# Mutating a minibinder against PilT

Target, the twitching motility protein PilT from Bacillota (possibly a single domain): MNQLAELLTKAFHQNASDIHLTVGSVPIFRIDGRLVPYKSNVIQPEDTKEMARSIVSDKLWERLEQEREIDLSHGIAGVSRFRVNIFYQRNNLSLAIRVIPIAIPSLEELELPEVLKK

Starting design, a 91-residue minibinder: SREERRRRRDRRQFRRMFRGILEVIERLLEERARRGEELDEEEVRAEARSVLKEALDLGLEGADPELTREMDEEMERRIERFVRRFFRENQ

In silico complex, binder last:
């Protein structure tokens, strides 16, 4: 289990909707609409780089270096899926992560014709 | 003294933490403003204080009272500067 996976799992179990990882800060979760700091050591440049490296392919990493920002989807089996935005801020990587609920579509969503969702 | 050097190091670490947290908050507020949300200054101030105070209290666990007082006062000054700057630049 790597550093990012452990953090995302803890965030999920605390019912966080978002996780923010920025050098100089502690991890910040959004829980019930409120920003909540996570008790940990302050994030170092190596932390966000290693966490990003753990989920970003070499090809997408090249794009990150060129465009200074990328978006990707990441899943942790038995936990959830995550939408991950990785970007540079003052030459350090930051991660803004949204927890995507593993949801069974509601009966209302299943009954809507696809043409009406346009 | 050794105690004075430790206190200086701790102050620097807390200052870096305040900056880092405020950067997260600023980015999130800018996204809300770009979506057209009207931001309330007192709500922004309260949110910044809530996050910073909780983070500071976690970091000050067991710290001496003088450092605690100093960092609380610095936190409040930084919140006010942040709020004034943000609303000047984005409103």
């Amino acid at each position: 289990m790597n550093q990012l996976a452990e953090l995302l799992t803890k965030a999920f179990h605390q019912n966080a909707s978002d996780i923010h990882l920025t050098v100089g800060s502690v991890p910040i979760f959004r829980i019930d609409g409120r920003l909540v700091p996570y008790k940990s050591n302050v994030i170092q440049p190596e932390d966000t780089k290693e966490m990003a490296r753990s989920i970003v392919s070499d090809k997408l990493w090249e794009r990150l270096e060129q465009e200074r920002e990328i978006d990707l989807s990441h899943g942790i089996a038995g936990v959830s899926r995550f939408r991950v935005n990785i970007f540079y801020q003052r030459n350090n990587l930051s991660l803004a992560i949204r927890v995507i609920p593993i949801a069974i579509p509601s009966l209302e969503e299943l009954e809507l014709p696809e043409v009406l969702k346009k | 003294s050794r105690e004075e050097r430790r206190r200086r190091r701790d102050r620097r670490q807390f200052r870096r933490m305040f900056r880092g947290i405020l950067e997260v908050i600023e980015r999130l507020l800018e996204e809300r403003a770009r979506r057209g949300e009207e931001l309330d200054e007192e709500e922004v101030r309260a949110e910044a204080r809530s996050v910073l105070k909780e983070a500071l209290d976690l970091g000050l666990e067991g710290a001496d009272p003088e450092l605690t007082r100093e960092m609380d006062e610095e936190m409040e000054r930084r919140i006010e500067r942040f709020v004034r700057r943000f609303f000047r630049e984005n409103q």

The site spans target strands and their adjoining loops. The binder's first helix lies across the target's His20, Thr22 and Ile28 and reaches Asn85, Phe87 and Arg90. Its second helix covers the target's Leu35 and Pro37, with Lys39 at the edge. All structures, and all verdicts on whether binding rises, falls or holds, come from computation rather than measurement.

## Round 1

Glu23→Asp in the binder's first helix increases predicted affinity. The shorter acid keeps the salt bridge to target Arg90, and now also packs against Gln89 and Arg90 and forms a backbone hydrogen bond with Gln89. It probably allows a closer fit while preserving the charge pair. Asp23 is carried forward.

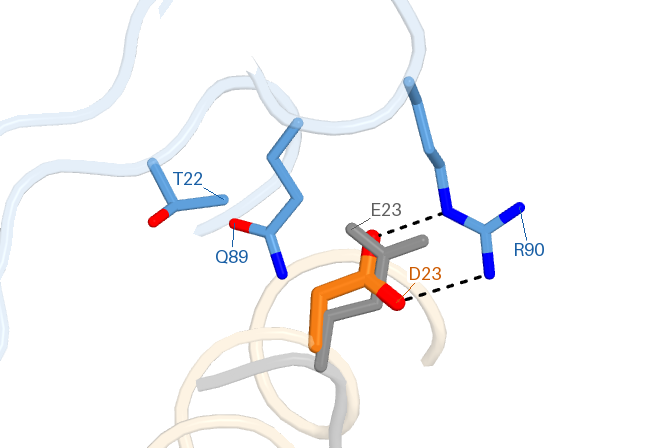
Glu23→Asp beside target Thr22, Gln89 and Arg90, with the old side chain gray, the new one orange and target residues blue. The close-ups each come from a single predicted structure, whose polar contacts are dashed; only those that persist from model to model count as bonds in the text.

## Round 2

Glu54→Leu in the second helix ranks lower than the best design so far. Both side chains rest on target Pro37, so the extra hydrophobicity gains no new partner. Binder Met17 loses target Val42, and binder Asp23 its backbone hydrogen bond, though the contacts do not show why. Glu54 stays.

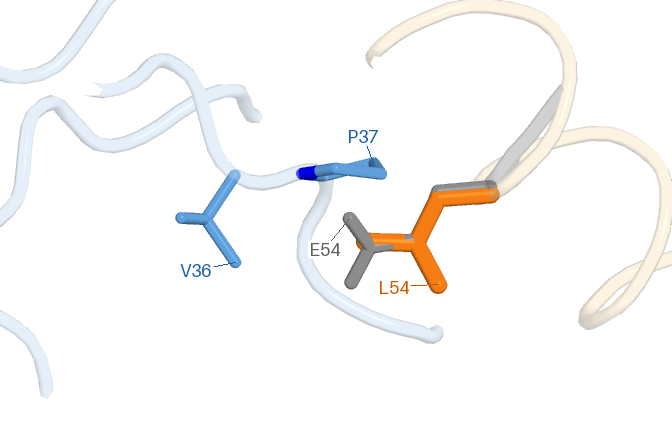
Glu54→Leu with target Val36 and Pro37.

## Round 3

With Ile21→Phe, predicted affinity is far lower. Binder Ile21 packs on target Ser25 and Ile28, and the ring extends this to Val26 and Pro37. Binder Met17 trades target Val42 for a backbone hydrogen bond to Gly24. More contact need not mean a better fit, and the ring may be too bulky here. Ile21 stays.

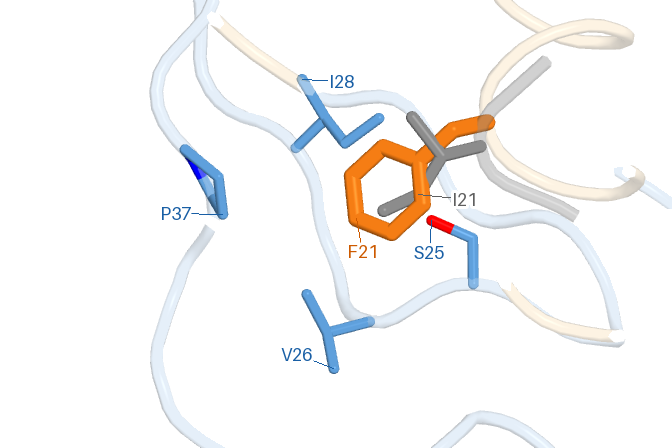
Ile21→Phe among target Ser25, Val26, Ile28 and Pro37.

## Round 4

Arg16→Gly, Gly20→Ala and Val24→Ile together score above the best design so far. Binder position 16 only grazes target Gly24, before and after. Binder Ala20 packs on target Gly24 and Ser25, which glycine merely brushed, and binder Ile24 puts a larger side chain against the same His20, Thr22 and Ile28 as valine.

Binder Val51 gains target Ile28 and Pro37, while the contacts with target Val42, binder Ile21's packing on Ser25 and Asp23's backbone hydrogen bond lapse. Small additions of hydrophobic volume plausibly improve the fit, but no mutation can be credited alone. All three are carried forward.

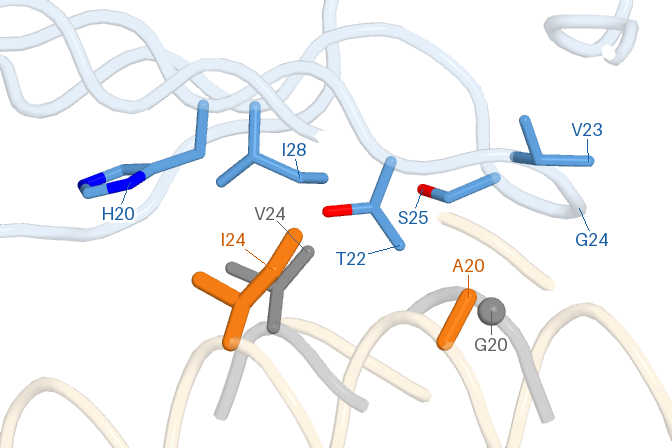
Val24→Ile and Gly20→Ala against target His20, Thr22, Val23, Gly24, Ser25 and Ile28.

## Round 5

The combination of Ala20→Ser, Leu28→His and Glu54→Tyr ranks far lower. Binder Ser20 hydrogen-bonds to the backbone of target Val23 but stops packing on Ser25. Binder His28 keeps target Leu35 while exchanging His20 for Arg30, and Tyr54 stays on Pro37. Binder Arg27 also loses a salt bridge to target Glu69. The new hydrogen bond seems not to repay the disturbed packing, and the set is dropped.

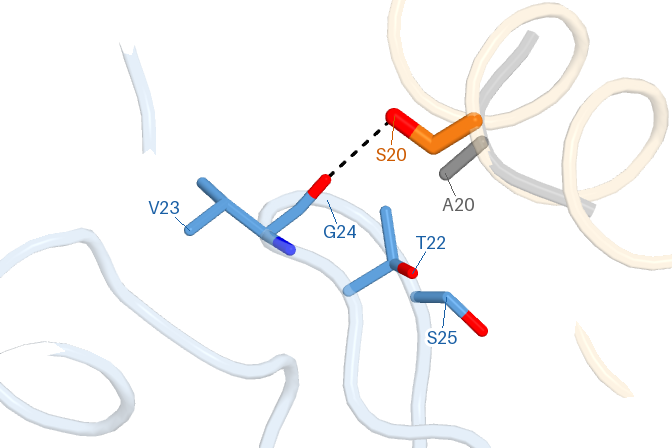
Ala20→Ser beside target Thr22, Val23, Gly24 and Ser25.

## Round 6

Gln13→Arg, Glu54→Leu and Leu58→Gln leave predicted affinity about the same. Each binder position keeps its partner: 13 skims target Val42, 54 rests on Pro37 and 58 on Lys39. Binder Val51 loses Pro37. Leu54 was unfavorable in round 2, so its cost may depend on its surroundings or be offset here. None is kept.

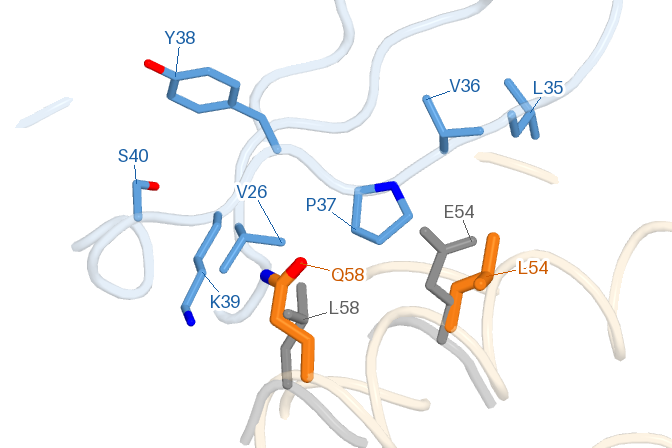
Leu58→Gln and Glu54→Leu along target Leu35, Val36, Pro37, Tyr38 and Lys39.

## Round 7

Ser50→Glu scores level with the best design so far. The binder's serine has no stable partner, whereas glutamate forms a salt bridge with target Arg34. Such pairs often yield little when water competes for both charges, which may apply here. Ser50 stays.

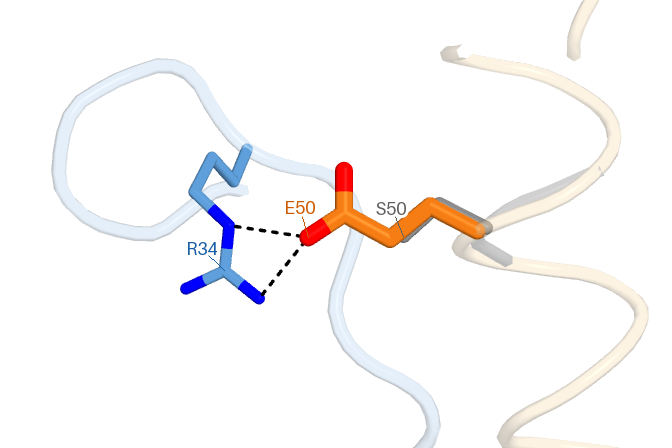
Ser50→Glu near target Arg34.

## Round 8

Predicted affinity is essentially unchanged by Arg19→Gln. Glutamine still packs on target Arg90 and removes the pairing of like charges, and binder Glu54 picks up a salt bridge to target Arg34. The repulsion apparently costs little, and Arg19 remains.

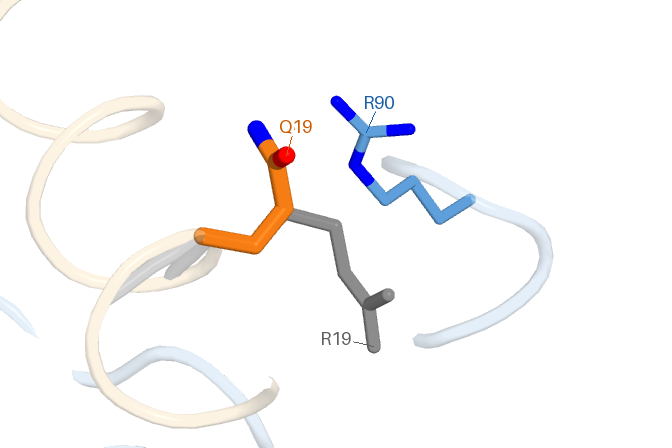
Arg19→Gln next to target Arg90.

## Round 9

Asp23→Trp, Leu28→Phe and Glu61→Leu sharply decrease predicted affinity. Binder Trp23 packs on target Phe87 and Gln89 but cannot pair with Arg90, and Leu61 gives up the salt bridge to target Lys39. Binder Phe28 exchanges target His20 for Arg30. Binder Arg27 loses Glu69, Asn85 and Phe87, perhaps crowded out by the new rings. The set is discarded.

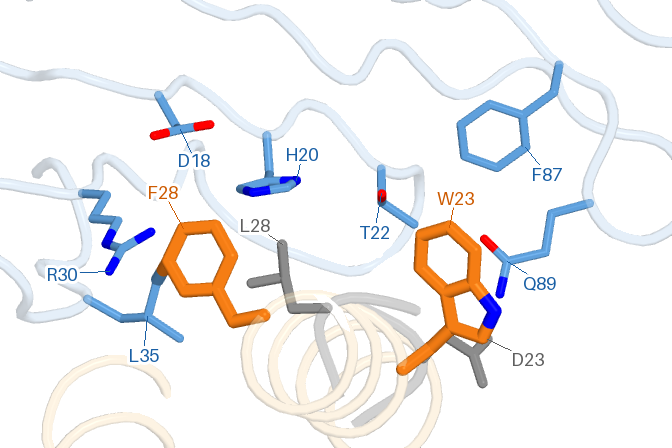
Leu28→Phe and Asp23→Trp with target His20, Arg30, Leu35, Phe87 and Gln89.

## Round 10

Leu58→Gln, now alone, ranks about the same as the best design so far. Glutamine lies against target Lys39 as leucine does, suggesting that this edge position need not be hydrophobic. Leu58 is retained.

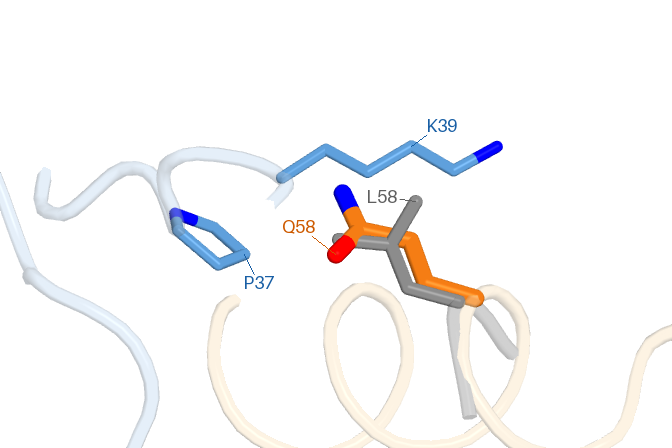
Leu58→Gln beside target Pro37 and Lys39.

## Round 11

Ala20→Gly, Leu22→Phe and Ile25→Val give a lower predicted affinity. Without its methyl group, binder position 20 only brushes the target loop, and binder Ile21 loses target Ile28. Binder position 22 has no lasting target contact either way, and 25 only grazes Leu35. This fits a useful role for Ala20, although the other mutations could affect packing within the binder. None is adopted.

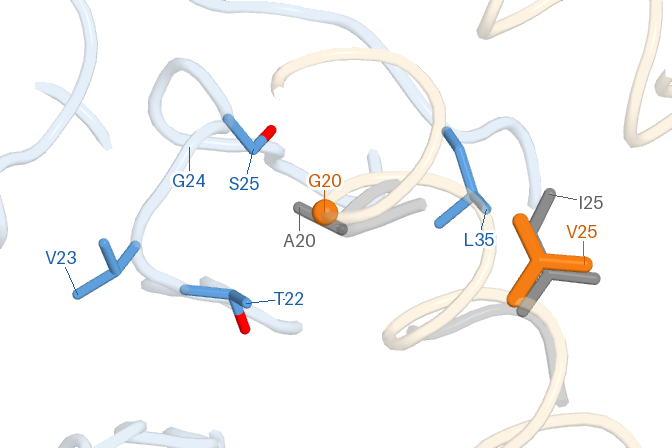
Ala20→Gly and Ile25→Val with target Thr22, Val23, Gly24, Ser25 and Leu35.

## Round 12

Ile24→Asp scores far below the best design so far. Isoleucine packs against target His20, Thr22 and Ile28, whereas the aspartate variant cannot be placed reliably on the target. A likely reason is that it removes hydrophobic packing and would bury a charge at the center of the site. Ile24 stays.

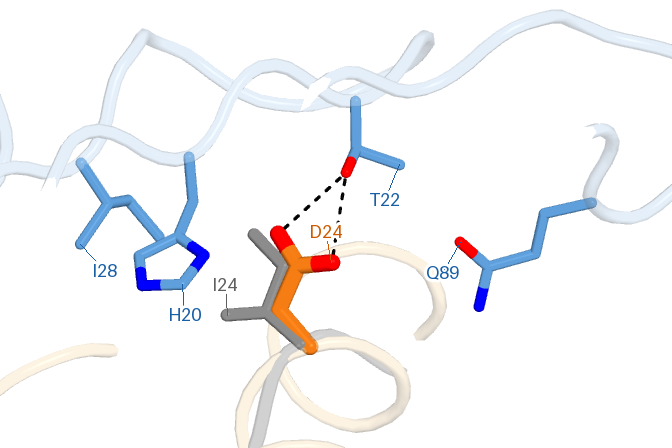
Ile24→Asp with target His20, Thr22, Ile28 and Gln89.

## Round 13

Predicted affinity decreases steeply with Asp23→Gln, Leu58→Arg and Glu61→Gln. Binder Gln23 still packs on target Gln89, but the salt bridges to target Arg90 and Lys39 both vanish. Binder Arg58 leaves Lys39 to hydrogen-bond with the backbone of Pro37, and binder Val51 loses Ile28 and Pro37. As in round 9, removing both acids accompanies a large drop, though neither is tested alone. The set is dropped.

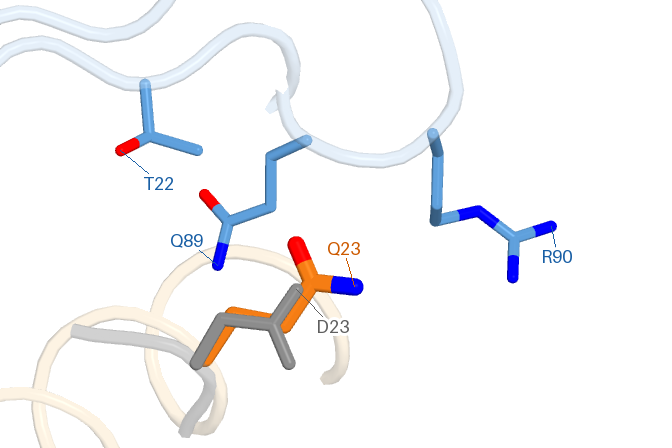
Asp23→Gln near target Thr22, Gln89 and Arg90.

## Round 14

Val51→Ser ranks lower. The binder's valine sits among target Ile28, Leu35 and Pro37, while the small, polar serine hardly reaches Leu35. The binder shifts, with its Ala20 leaving the target loop and its Ile24 moving from Thr22 toward Leu35. Valine thus appears to hold both helices in position, and it stays.

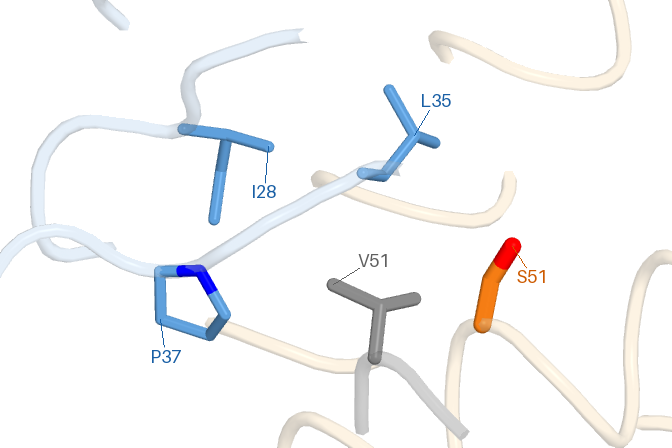
Val51→Ser facing target Ile28, Leu35 and Pro37.

## Round 15

Ile24→Tyr, Arg27→Lys and Glu47→Asp together score far lower. No dependable binding arrangement emerges, so only the old contacts can be read. Tyrosine may overfill binder Ile24's space, lysine may not reproduce Arg27's links to target Glu69, Asn85 and Phe87, and aspartate shortens a side chain that rested on target Leu35. These effects cannot be separated, and none of the mutations is kept.

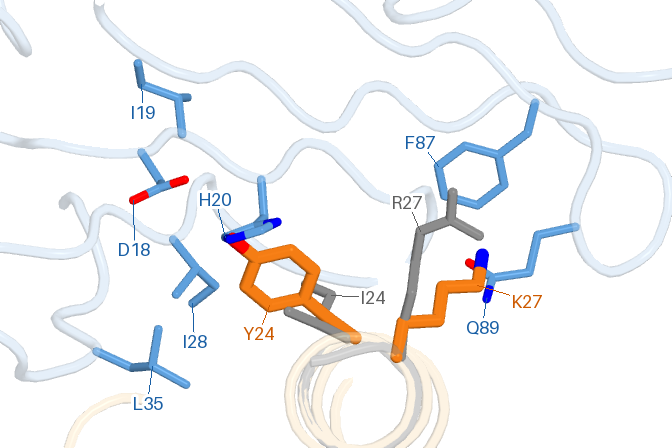
Ile24→Tyr and Arg27→Lys, with the variant laid onto the earlier design's pose, near target His20, Ile28, Leu35, Phe87 and Gln89.

## Round 16

For Arg19→His, Leu28→Phe and Glu47→Pro, predicted affinity is much lower. Binder His19 keeps packing on target Arg90, while Pro47 loses target Leu35 and may distort the second helix. Binder Phe28 again exchanges target His20 for Arg30, and binder Arg27 again loses Glu69. That pattern recurs with each ring tried at 28, suggesting a poor fit. The set is discarded.

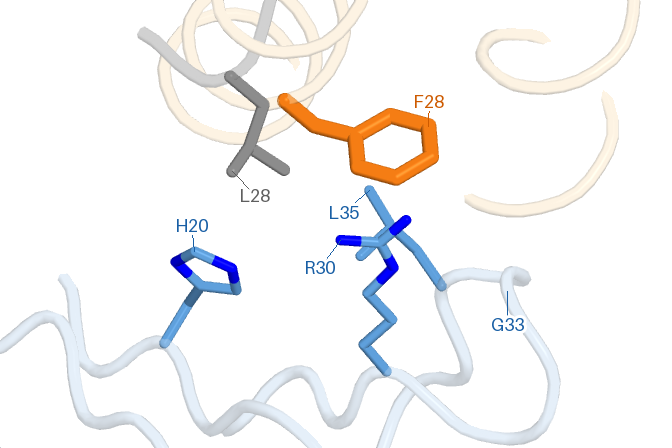
Leu28→Phe with target His20, Arg30, Gly33 and Leu35.

## Round 17

Asp23→Glu, Leu28→Ile and Val51→Glu rank far below the best design so far. Binder Glu23 keeps the salt bridge to target Arg90 and hydrogen-bonds to Gln89, but binder Ile28 loses target His20 and Leu35. Binder Glu51 leaves target Ile28 and Pro37, packing on Arg34 and Leu35 and hydrogen-bonding to the latter's backbone. The binder shifts much as in round 14, suggesting that polar residues at 51 cannot hold it in place. None is kept.

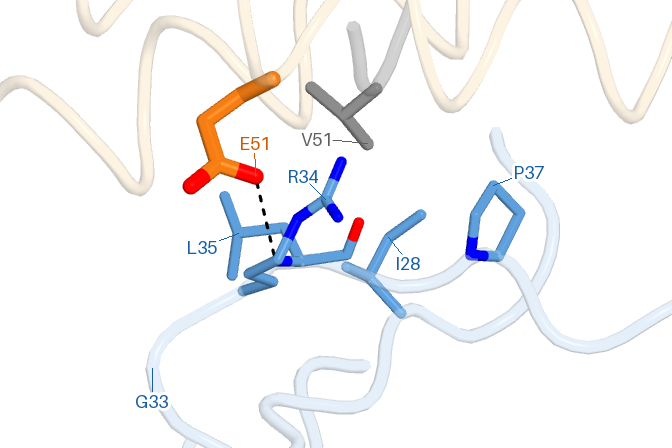
Val51→Glu with target Ile28, Arg34, Leu35 and Pro37.

## The best design

The round 4 design is the overall best, carrying Arg16→Gly, Gly20→Ala, Glu23→Asp and Val24→Ile. Its predicted affinity is far higher than the starting design's, and its interface is modelled with confidence.

Final sequence: SREERRRRRDRRQFRGMFRAILDIIERLLEERARRGEELDEEEVRAEARSVLKEALDLGLEGADPELTREMDEEMERRIERFVRRFFRENQ

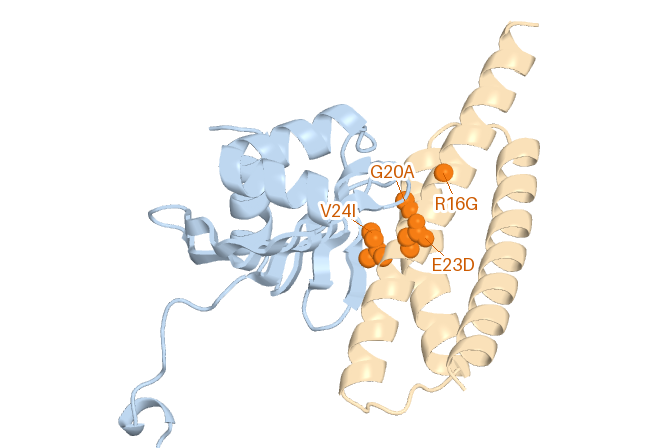
The final complex, with the target pale blue, the binder pale orange and side chains that differ from the start as orange spheres.

## What PilT wants from a binder

The predictions favor a core of modest aliphatic side chains. Binder Ile24 covers target His20, Thr22 and Ile28, binder Ile21 adjoins it on Ile28, and binder Val51 spans Ile28, Leu35 and Pro37. On evidence from combined mutations, leucine suits binder position 28, against target His20 and Leu35, and alanine suits position 20, against the target's Gly24 and Ser25.

Around this core, they favor a short acid at binder position 23 for target Arg90. Less directly, they support keeping binder Arg27 for target Glu69, Asn85 and Phe87, and binder Glu61 for target Lys39. Binder positions 19, 50 and 58 each tolerate a polar replacement without gain.

The predictions argue against a ring at binder position 21, a charge at 24 and polar residues at 51, and probably against rings at 24 or 28 and the loss of both acids at 23 and 61.